# Mutations in a minibinder against the toxin RelE

The target is the bacterial addiction module toxin RelE.

Target sequence: MRSRIFYKESVEKDYRAIDHSQRDRIRAKIERELAENPRAGKRLKGAYGDLFSLRAGDYRVIYTLIPAGILILRVAHRREVYKLL

Starting minibinder: MKLYARKGDWIIELEAEEDEKGNYVYTLRIYPVSEEGNPNGPSSDPNRSPSKLIYRPPRKIPGEMERIARMLLDFAVENPEPLVKLLRQFDQ

Structure prediction before any mutation:
């Protein structure tokens, strides 16, 4: 069973800082891996519930699980992801 | 299509539409009913955006728009506060 993938609106701004070809690769990895296995990412400890980080090349996809599926919270280069946490 | 619901001090709006490529897009908006400044939802404070969640299924399944829209609305109505908290994460 495939989980639904939801996006926080601000992720649109995150993608604007990322080259088009990399956006496509990141989106494909989210759909291919997370929808089939929501816990594919590395579990992190955040201030608000359980967060996960999925590696997509040099980028990280920060997400959480909700009853309706998967909520993508941020997409950022690995060098910058610690600034978001 | 647009659906609305109220749970306590929250207004929940679900918009479902087709984009330019014919794919379904579902936008869930949640905003407080504020007795001090925003008693009637998001249009009463044009400088404040509601909390927004977007669902863009990768494949169009004909005939499912209303069912999915109502499911998403019902999901948010059941317990809006935790979802709003998640949607506001990283805004600062």
């Amino acid at each position: 069973m495939r989980s639904r993938i939801f996006y926080k609106e601000s992720v649109e701004k995150d993608y604007r800082a990322i080259d088009h070809s990399q956006r496509d690769r990141i989106r494909a990895k989210i759909e291919r891996e997370l929808a089939e296995n929501p816990r594919a990412g590395k579990r992190l400890k955040g201030a608000y519930g359980d967060l996960f980080s999925l590696r997509a090349g040099d980028y990280r996809v920060i997400y959480t699980l909700i009853p309706a599926g998967i909520l993508i919270l941020r997409v950022a280069h690995r060098r910058e992801v610690y600034k978001l946490l | 299509m647009k659906l609305y619901a109220r749970k306590g001090d929250w207004i929940i709006e679900l918009e479902a539409e087709e984009d330019e490529k014919g794919n379904y897009v579902y936008t869930l908006r949640i905003y407080p009913v504020s007795e001090e400044g925003n008693p009637n939802g998001p249009s009463s404070d044009p400088n404040r955006s509601p909390s927004k969640l977007i669902y863009r299924p990768p494949r169009k399944i004909p005939g499912e728009m209303e069912r999915i829209a109502r499911m998403l609305l019902d999901f948010a109505v059941e317990n809006p506060e935790p979802l709003v908290k998640l949607l506001r994460q990283f805004d600062q």

Every structure and outcome here is a computed prediction, and none comes from a lab measurement.

## Leu14Val

Predicted binding to the target, given Leu14Val, stays level. Position 14 lies in the binder's second strand, and neither side chain makes a lasting contact with RelE, which probably explains why the smaller one makes little difference. The starting design remains the running best.

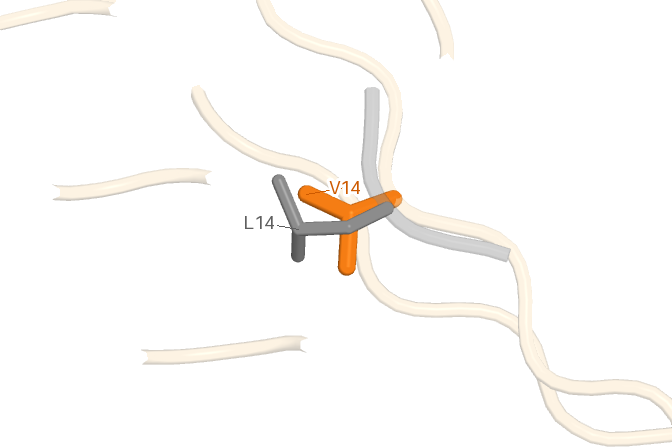
Leu14Val, with the old side chain in gray and the new one in orange; target residues, blue in close-ups, are too distant to appear here. Dashes in these pictures mark polar contacts in a single prediction; a bond that most other predictions lack is treated as absent in the text.

## Leu87Asp

In the Leu87Asp variant, predicted recognition of the target is far poorer. Leu87, in the binder's second helix, rests against target Lys8 and Leu71 and makes a backbone hydrogen bond to Lys8. Aspartate keeps that bond and adds a salt bridge to Lys8, but gives up the packing, and binder Gln89 loses its own hydrogen bond to Lys8. A charge beside this partly nonpolar surface may cost more than the ion pair returns.

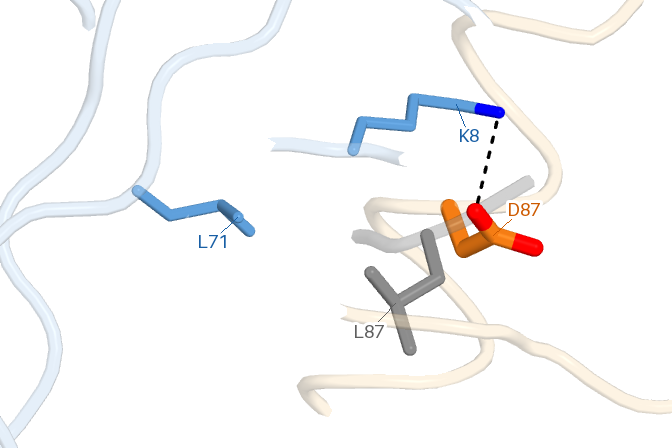
Leu87Asp with target Lys8 and Leu71.

## Arg88Glu

Think of Arg88Glu as a neutral mutation for predicted binding. Both residues only graze target Lys8 from the binder's second helix. A negative charge might seem attractive near a lysine, but no salt bridge forms, and the position appears too peripheral for the reversal to matter.

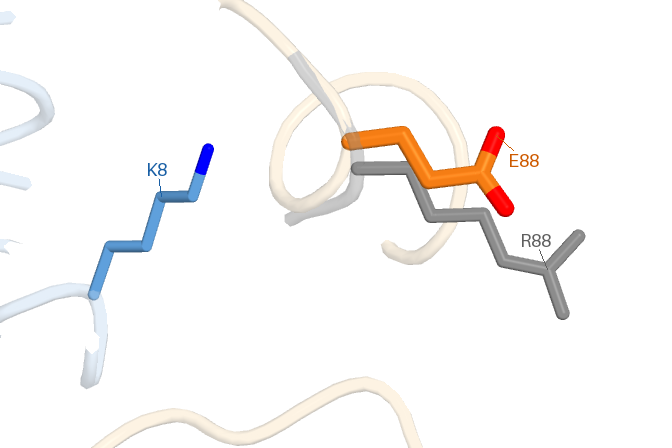
Arg88Glu with target Lys8.

## Gln89Leu

In this binder, Gln89Leu boosts predicted binding. Gln89, in the loop after the second helix, lies against target Tyr48 and makes a backbone hydrogen bond to target Lys8. Leucine preserves the bond and packs against target Leu51 instead, while binder Phe90 picks up the Tyr48 contact. A nonpolar side chain plausibly suits this hydrophobic patch better than an amide does. Gln89Leu is carried forward into the running best.

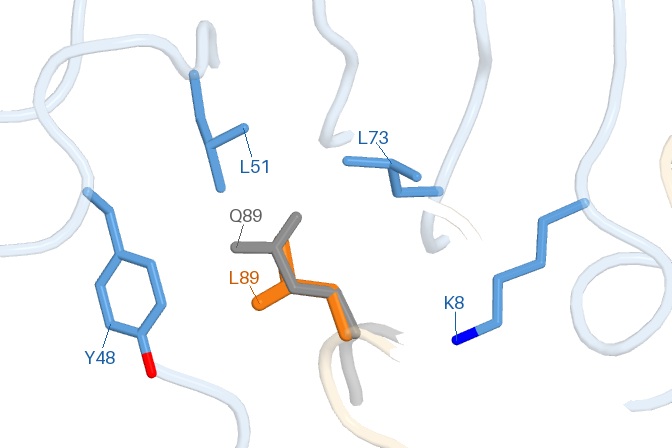
Gln89Leu with target Lys8, Tyr48, Leu51 and Leu73.

## Met71Glu

With Met71Glu added, the binder is expected to bind the target as before. Met71, in the binder's first helix, leans on target Arg4, and glutamate replaces that contact with a salt bridge. The electrostatic gain may roughly offset the lost packing and the cost of shedding water. The running best keeps methionine.

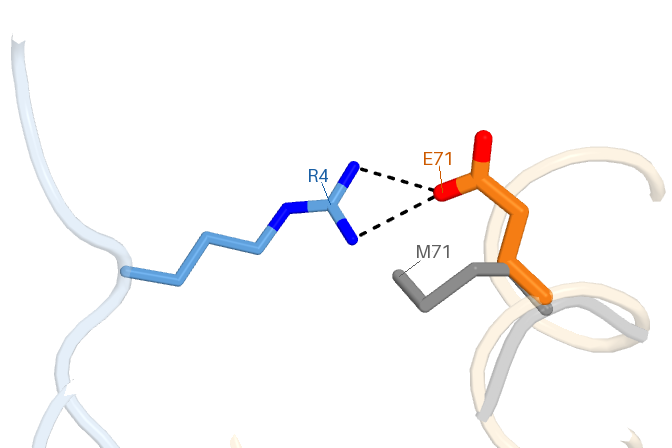
Met71Glu with target Arg4.

## Phe90Asp

The predicted verdict on Phe90Asp is that it strongly destabilizes binding. From the binder's C-terminal loop, Phe90 nestles among target Tyr48, Leu51, Ile62, Leu73, Arg74 and Leu84. Aspartate exchanges all of this for a salt bridge to target Lys8, which loses its hydrogen bond with binder Leu89 and its salt bridge with binder Asp91. The likely problem is that a largely hydrophobic pocket is vacated while Lys8 merely changes partners.

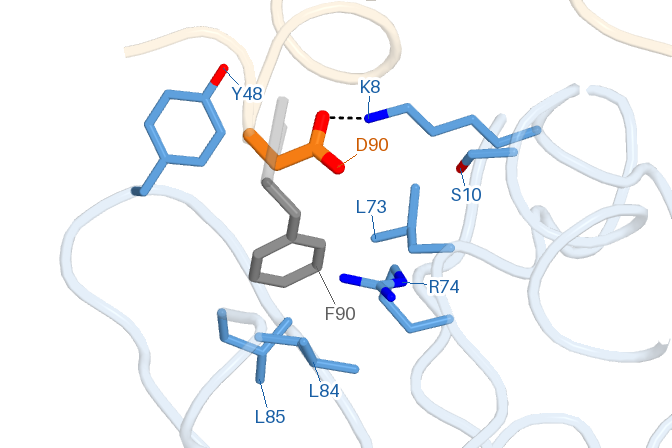
Phe90Asp with target residues including Lys8, Tyr48, Leu73, Arg74 and Leu84.

## Leu87Tyr

Given Leu87Tyr, modelled binding holds about level. Tyrosine retains the backbone hydrogen bond to target Lys8 but not leucine's packing against target Lys8 and Leu71. Elsewhere, binder Tyr26 reaches target Phe6, and binder Glu64 and Ile68 engage target Arg4, while salt bridges to target Glu9 and Glu12 disappear. Lost packing alone thus seems insufficient to explain Leu87Asp, which points toward aspartate's charge, although the new contacts may be compensating here. The running best keeps leucine.

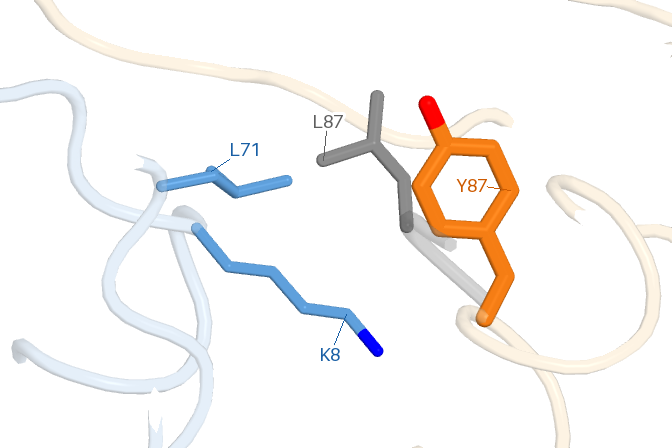
Leu87Tyr with target Lys8 and Leu71.

## Tyr55Gly

In the Tyr55Gly variant, computed recognition of the target is poorer. Tyr55, in the binder's fourth strand, lies against target Arg4 and Phe6, whereas glycine only brushes target Ile5 and Phe6. New contacts from binder Tyr26, Glu64 and Ile68 do not make up the difference. Removing the side chain probably costs useful packing, and flexible glycine may also loosen a strand that pairs with the target's backbone.

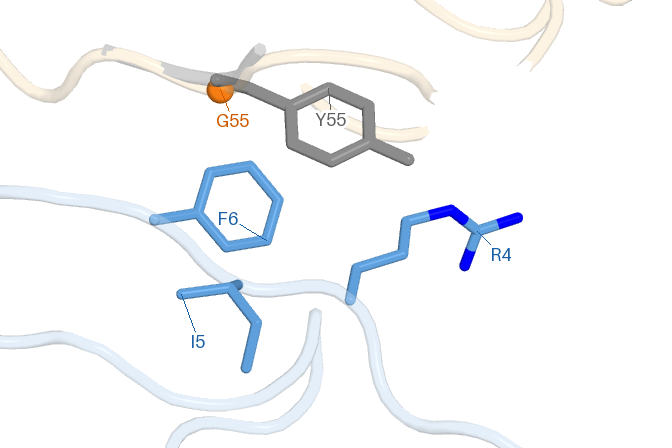
Tyr55Gly with target Arg4, Ile5 and Phe6.

## Leu53Ile

Leu53Ile is best read as neutral for predicted binding. Either isomer reaches from the binder's fourth strand to target Phe6 and Leu71, so this spot seems to accept either branching pattern in a nonpolar side chain of this size. Some contacts shift elsewhere, and the running best is unchanged.

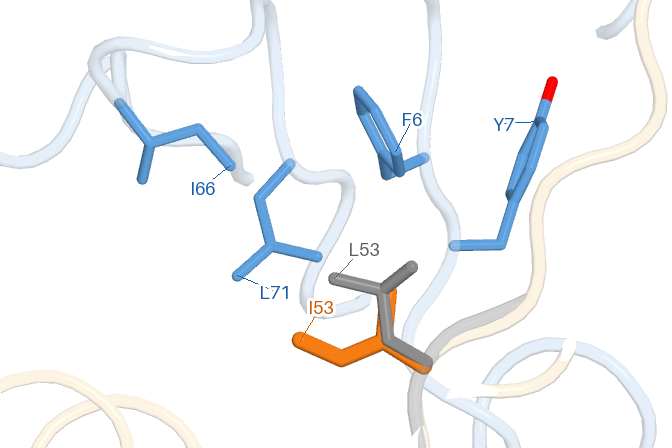
Leu53Ile with target Phe6, Tyr7, Ile66 and Leu71.

## Tyr55Gln

In this binder, Tyr55Gln does not appreciably alter predicted binding. Glutamine lets go of target Arg4 but still lies against target Phe6, and the surrounding contacts rearrange much as they do with glycine. The comparison suggests that binder position 55 needs a side chain able to reach Phe6 or support the strand, though it need not be aromatic. Tyrosine stays in the running best.

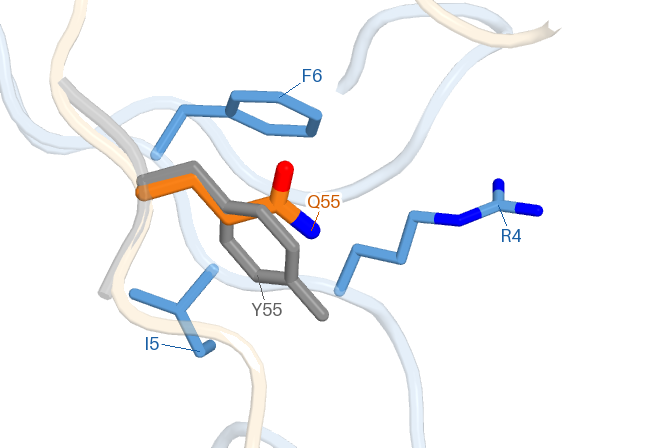
Tyr55Gln with target Arg4, Ile5 and Phe6.

## Phe90Tyr

Carrying Phe90Tyr, the binder is predicted to bind the target less readily. The ring still meets target Leu73, Arg74 and Leu84 and adds Leu85, but it loses Tyr48, Leu51 and Ile62. The extra hydroxyl may be too bulky or too polar to let the ring settle as phenylalanine does.

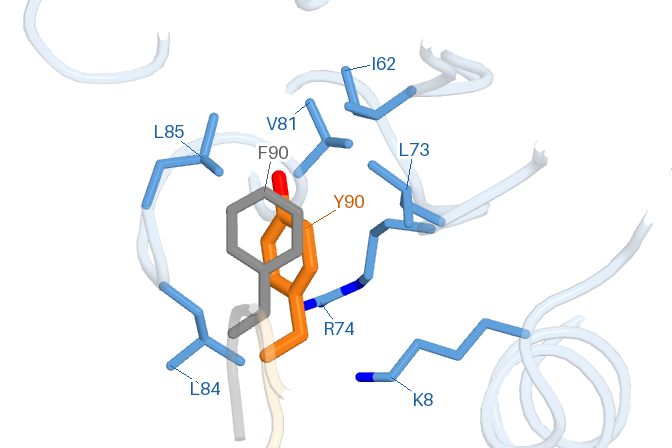
Phe90Tyr with target residues including Ile62, Leu73, Arg74, Leu84 and Leu85.

## Phe90His

For Phe90His, the computed verdict is a large destabilization of binding. Histidine only skims target Lys8, Arg74 and Leu85, and binder Leu89 comes away from target Leu51. A smaller, more polar ring apparently cannot stand in for phenylalanine. Taken with aspartate and tyrosine, this suggests that the pocket selects for nonpolar bulk of the proper shape.

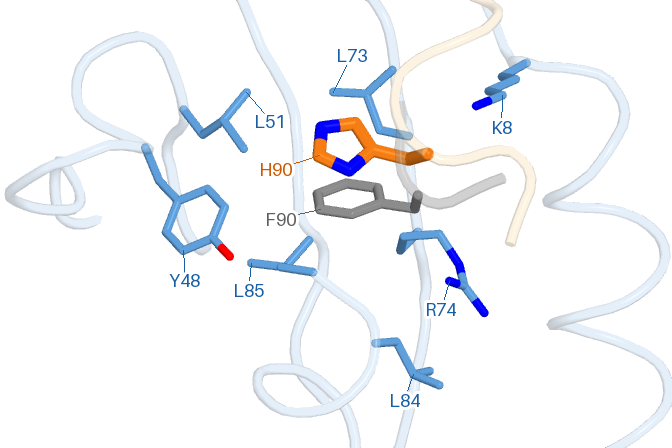
Phe90His with target residues including Lys8, Leu51, Arg74 and Leu85.

## Asp91Tyr

Predicted binding to the target, given Asp91Tyr, drops. Asp91, in the binder's C-terminal loop, forms a salt bridge with target Lys8. Tyrosine instead lies along target Arg74 and hydrogen bonds to it, while binder Phe90 loses contact with target Tyr48. The new interactions seem to be worth less than the ion pair and packing they replace.

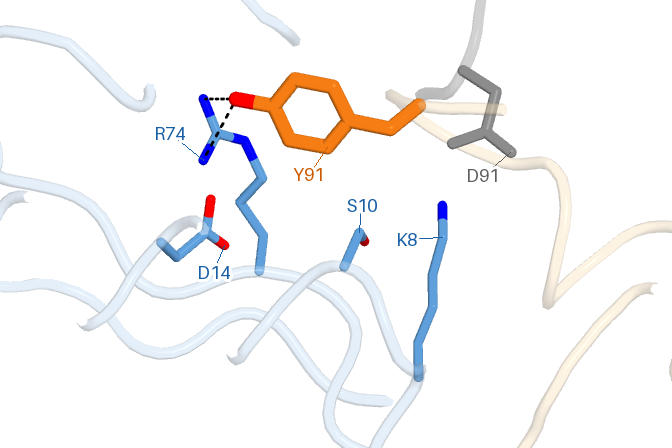
Asp91Tyr with target Lys8, Ser10, Asp14 and Arg74.

## Leu72Ile

In the Leu72Ile variant, modelled recognition of the target is intact. Both residues touch target Phe6 from the binder's first helix, so the conservative swap appears to preserve what this position contributes. Binder Tyr55 gains a contact with target Ile5 without evident benefit, and the mutation is not carried forward.

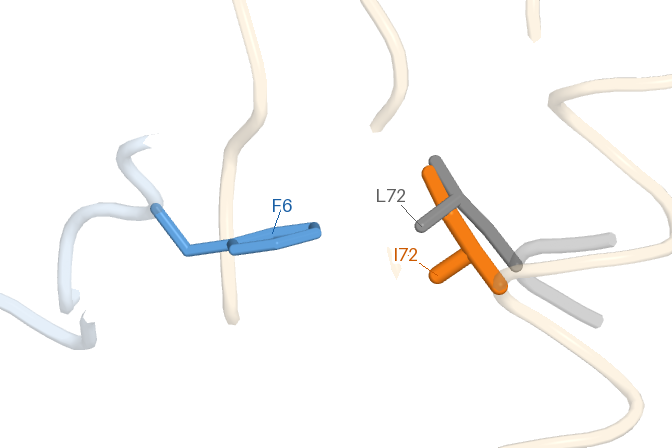
Leu72Ile with target Phe6.

## Ile54Gln

Think of Ile54Gln as a downgrade to predicted binding. Ile54, in the binder's fourth strand, hydrogen bonds backbone to backbone with target Tyr7 and rests against target Glu9. Glutamine keeps the backbone bond but loses the packing, and the salt bridge between binder Arg56 and target Glu12 also goes. Isoleucine's beta branching favors strands and may help hold this segment against RelE.

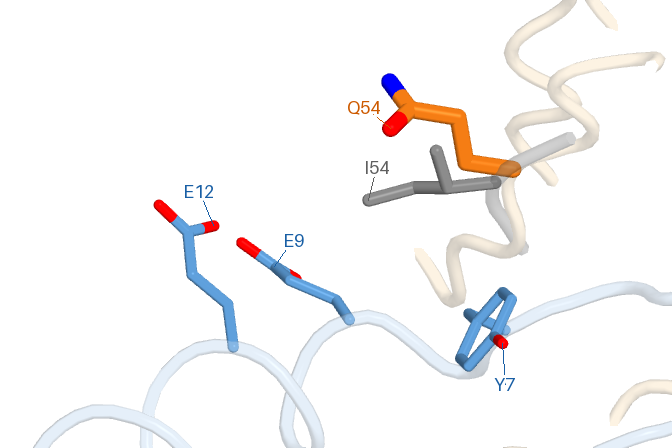
Ile54Gln with target Tyr7, Glu9 and Glu12.

## Tyr26Phe

In this binder, Tyr26Phe improves predicted binding. Tyr26, in the third strand, has no consistent target contact in the running best, whereas phenylalanine packs against target Phe6. Binder Ile68 now meets target Arg4 and Phe6, and binder Glu64 forms a salt bridge with Arg4. In exchange, binder Leu53 leaves Phe6, and the salt bridges from binder Lys52 and Arg56 to target Glu9 and Glu12 are lost.

Similar shifts occur with Leu87Tyr and Tyr55Gln without a gain, so contacts alone do not explain the result. Possibly the ring is easier to bury without its hydroxyl. The mutation joins the running best.

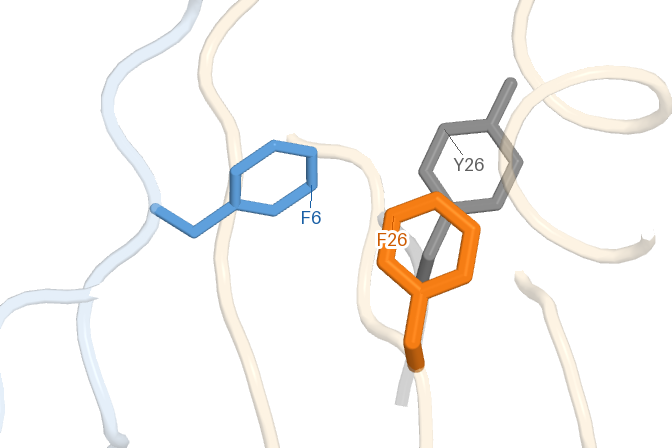
Tyr26Phe with target Phe6, the old binder superimposed on the new pose.

## Gln89Leu/Tyr26Phe

The best design overall is Gln89Leu/Tyr26Phe. It is predicted to bind far better than the starting design, and its interface is modelled with confidence.

Final sequence: MKLYARKGDWIIELEAEEDEKGNYVFTLRIYPVSEEGNPNGPSSDPNRSPSKLIYRPPRKIPGEMERIARMLLDFAVENPEPLVKLLRLFDQ

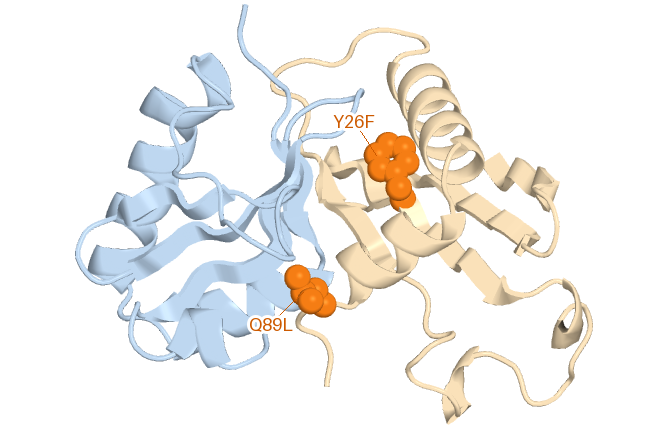
The whole complex, with RelE in pale blue, the binder in pale orange and the Gln89Leu/Tyr26Phe side chains as orange spheres.

## What RelE wants from a binder

The predictions favor phenylalanine at binder position 90, which in the final complex sits among target Ile62, Leu73, Arg74, Leu84 and Leu85. Beside it they favor a nonpolar Leu89, finally resting against target Tyr48 and Leu85, and an acidic Asp91 paired with target Lys8.

They also favor a binder strand bonded to the backbone of target Tyr7, with isoleucine at position 54, and packing around target Phe6 from binder Phe26, Ile68 and a substantial side chain at 55, either tyrosine or glutamine. Binder position 87 accepts leucine or tyrosine, and the swaps tried at 14, 53, 71, 72 and 88 matter little.

On these predictions, the choices to avoid most in the binder are aspartate or histidine at 90 and aspartate at 87, followed by tyrosine at 90 or 91, glycine at 55 and glutamine at 54. A new salt bridge to target Lys8 is a poor trade when it costs a large hydrophobic side chain.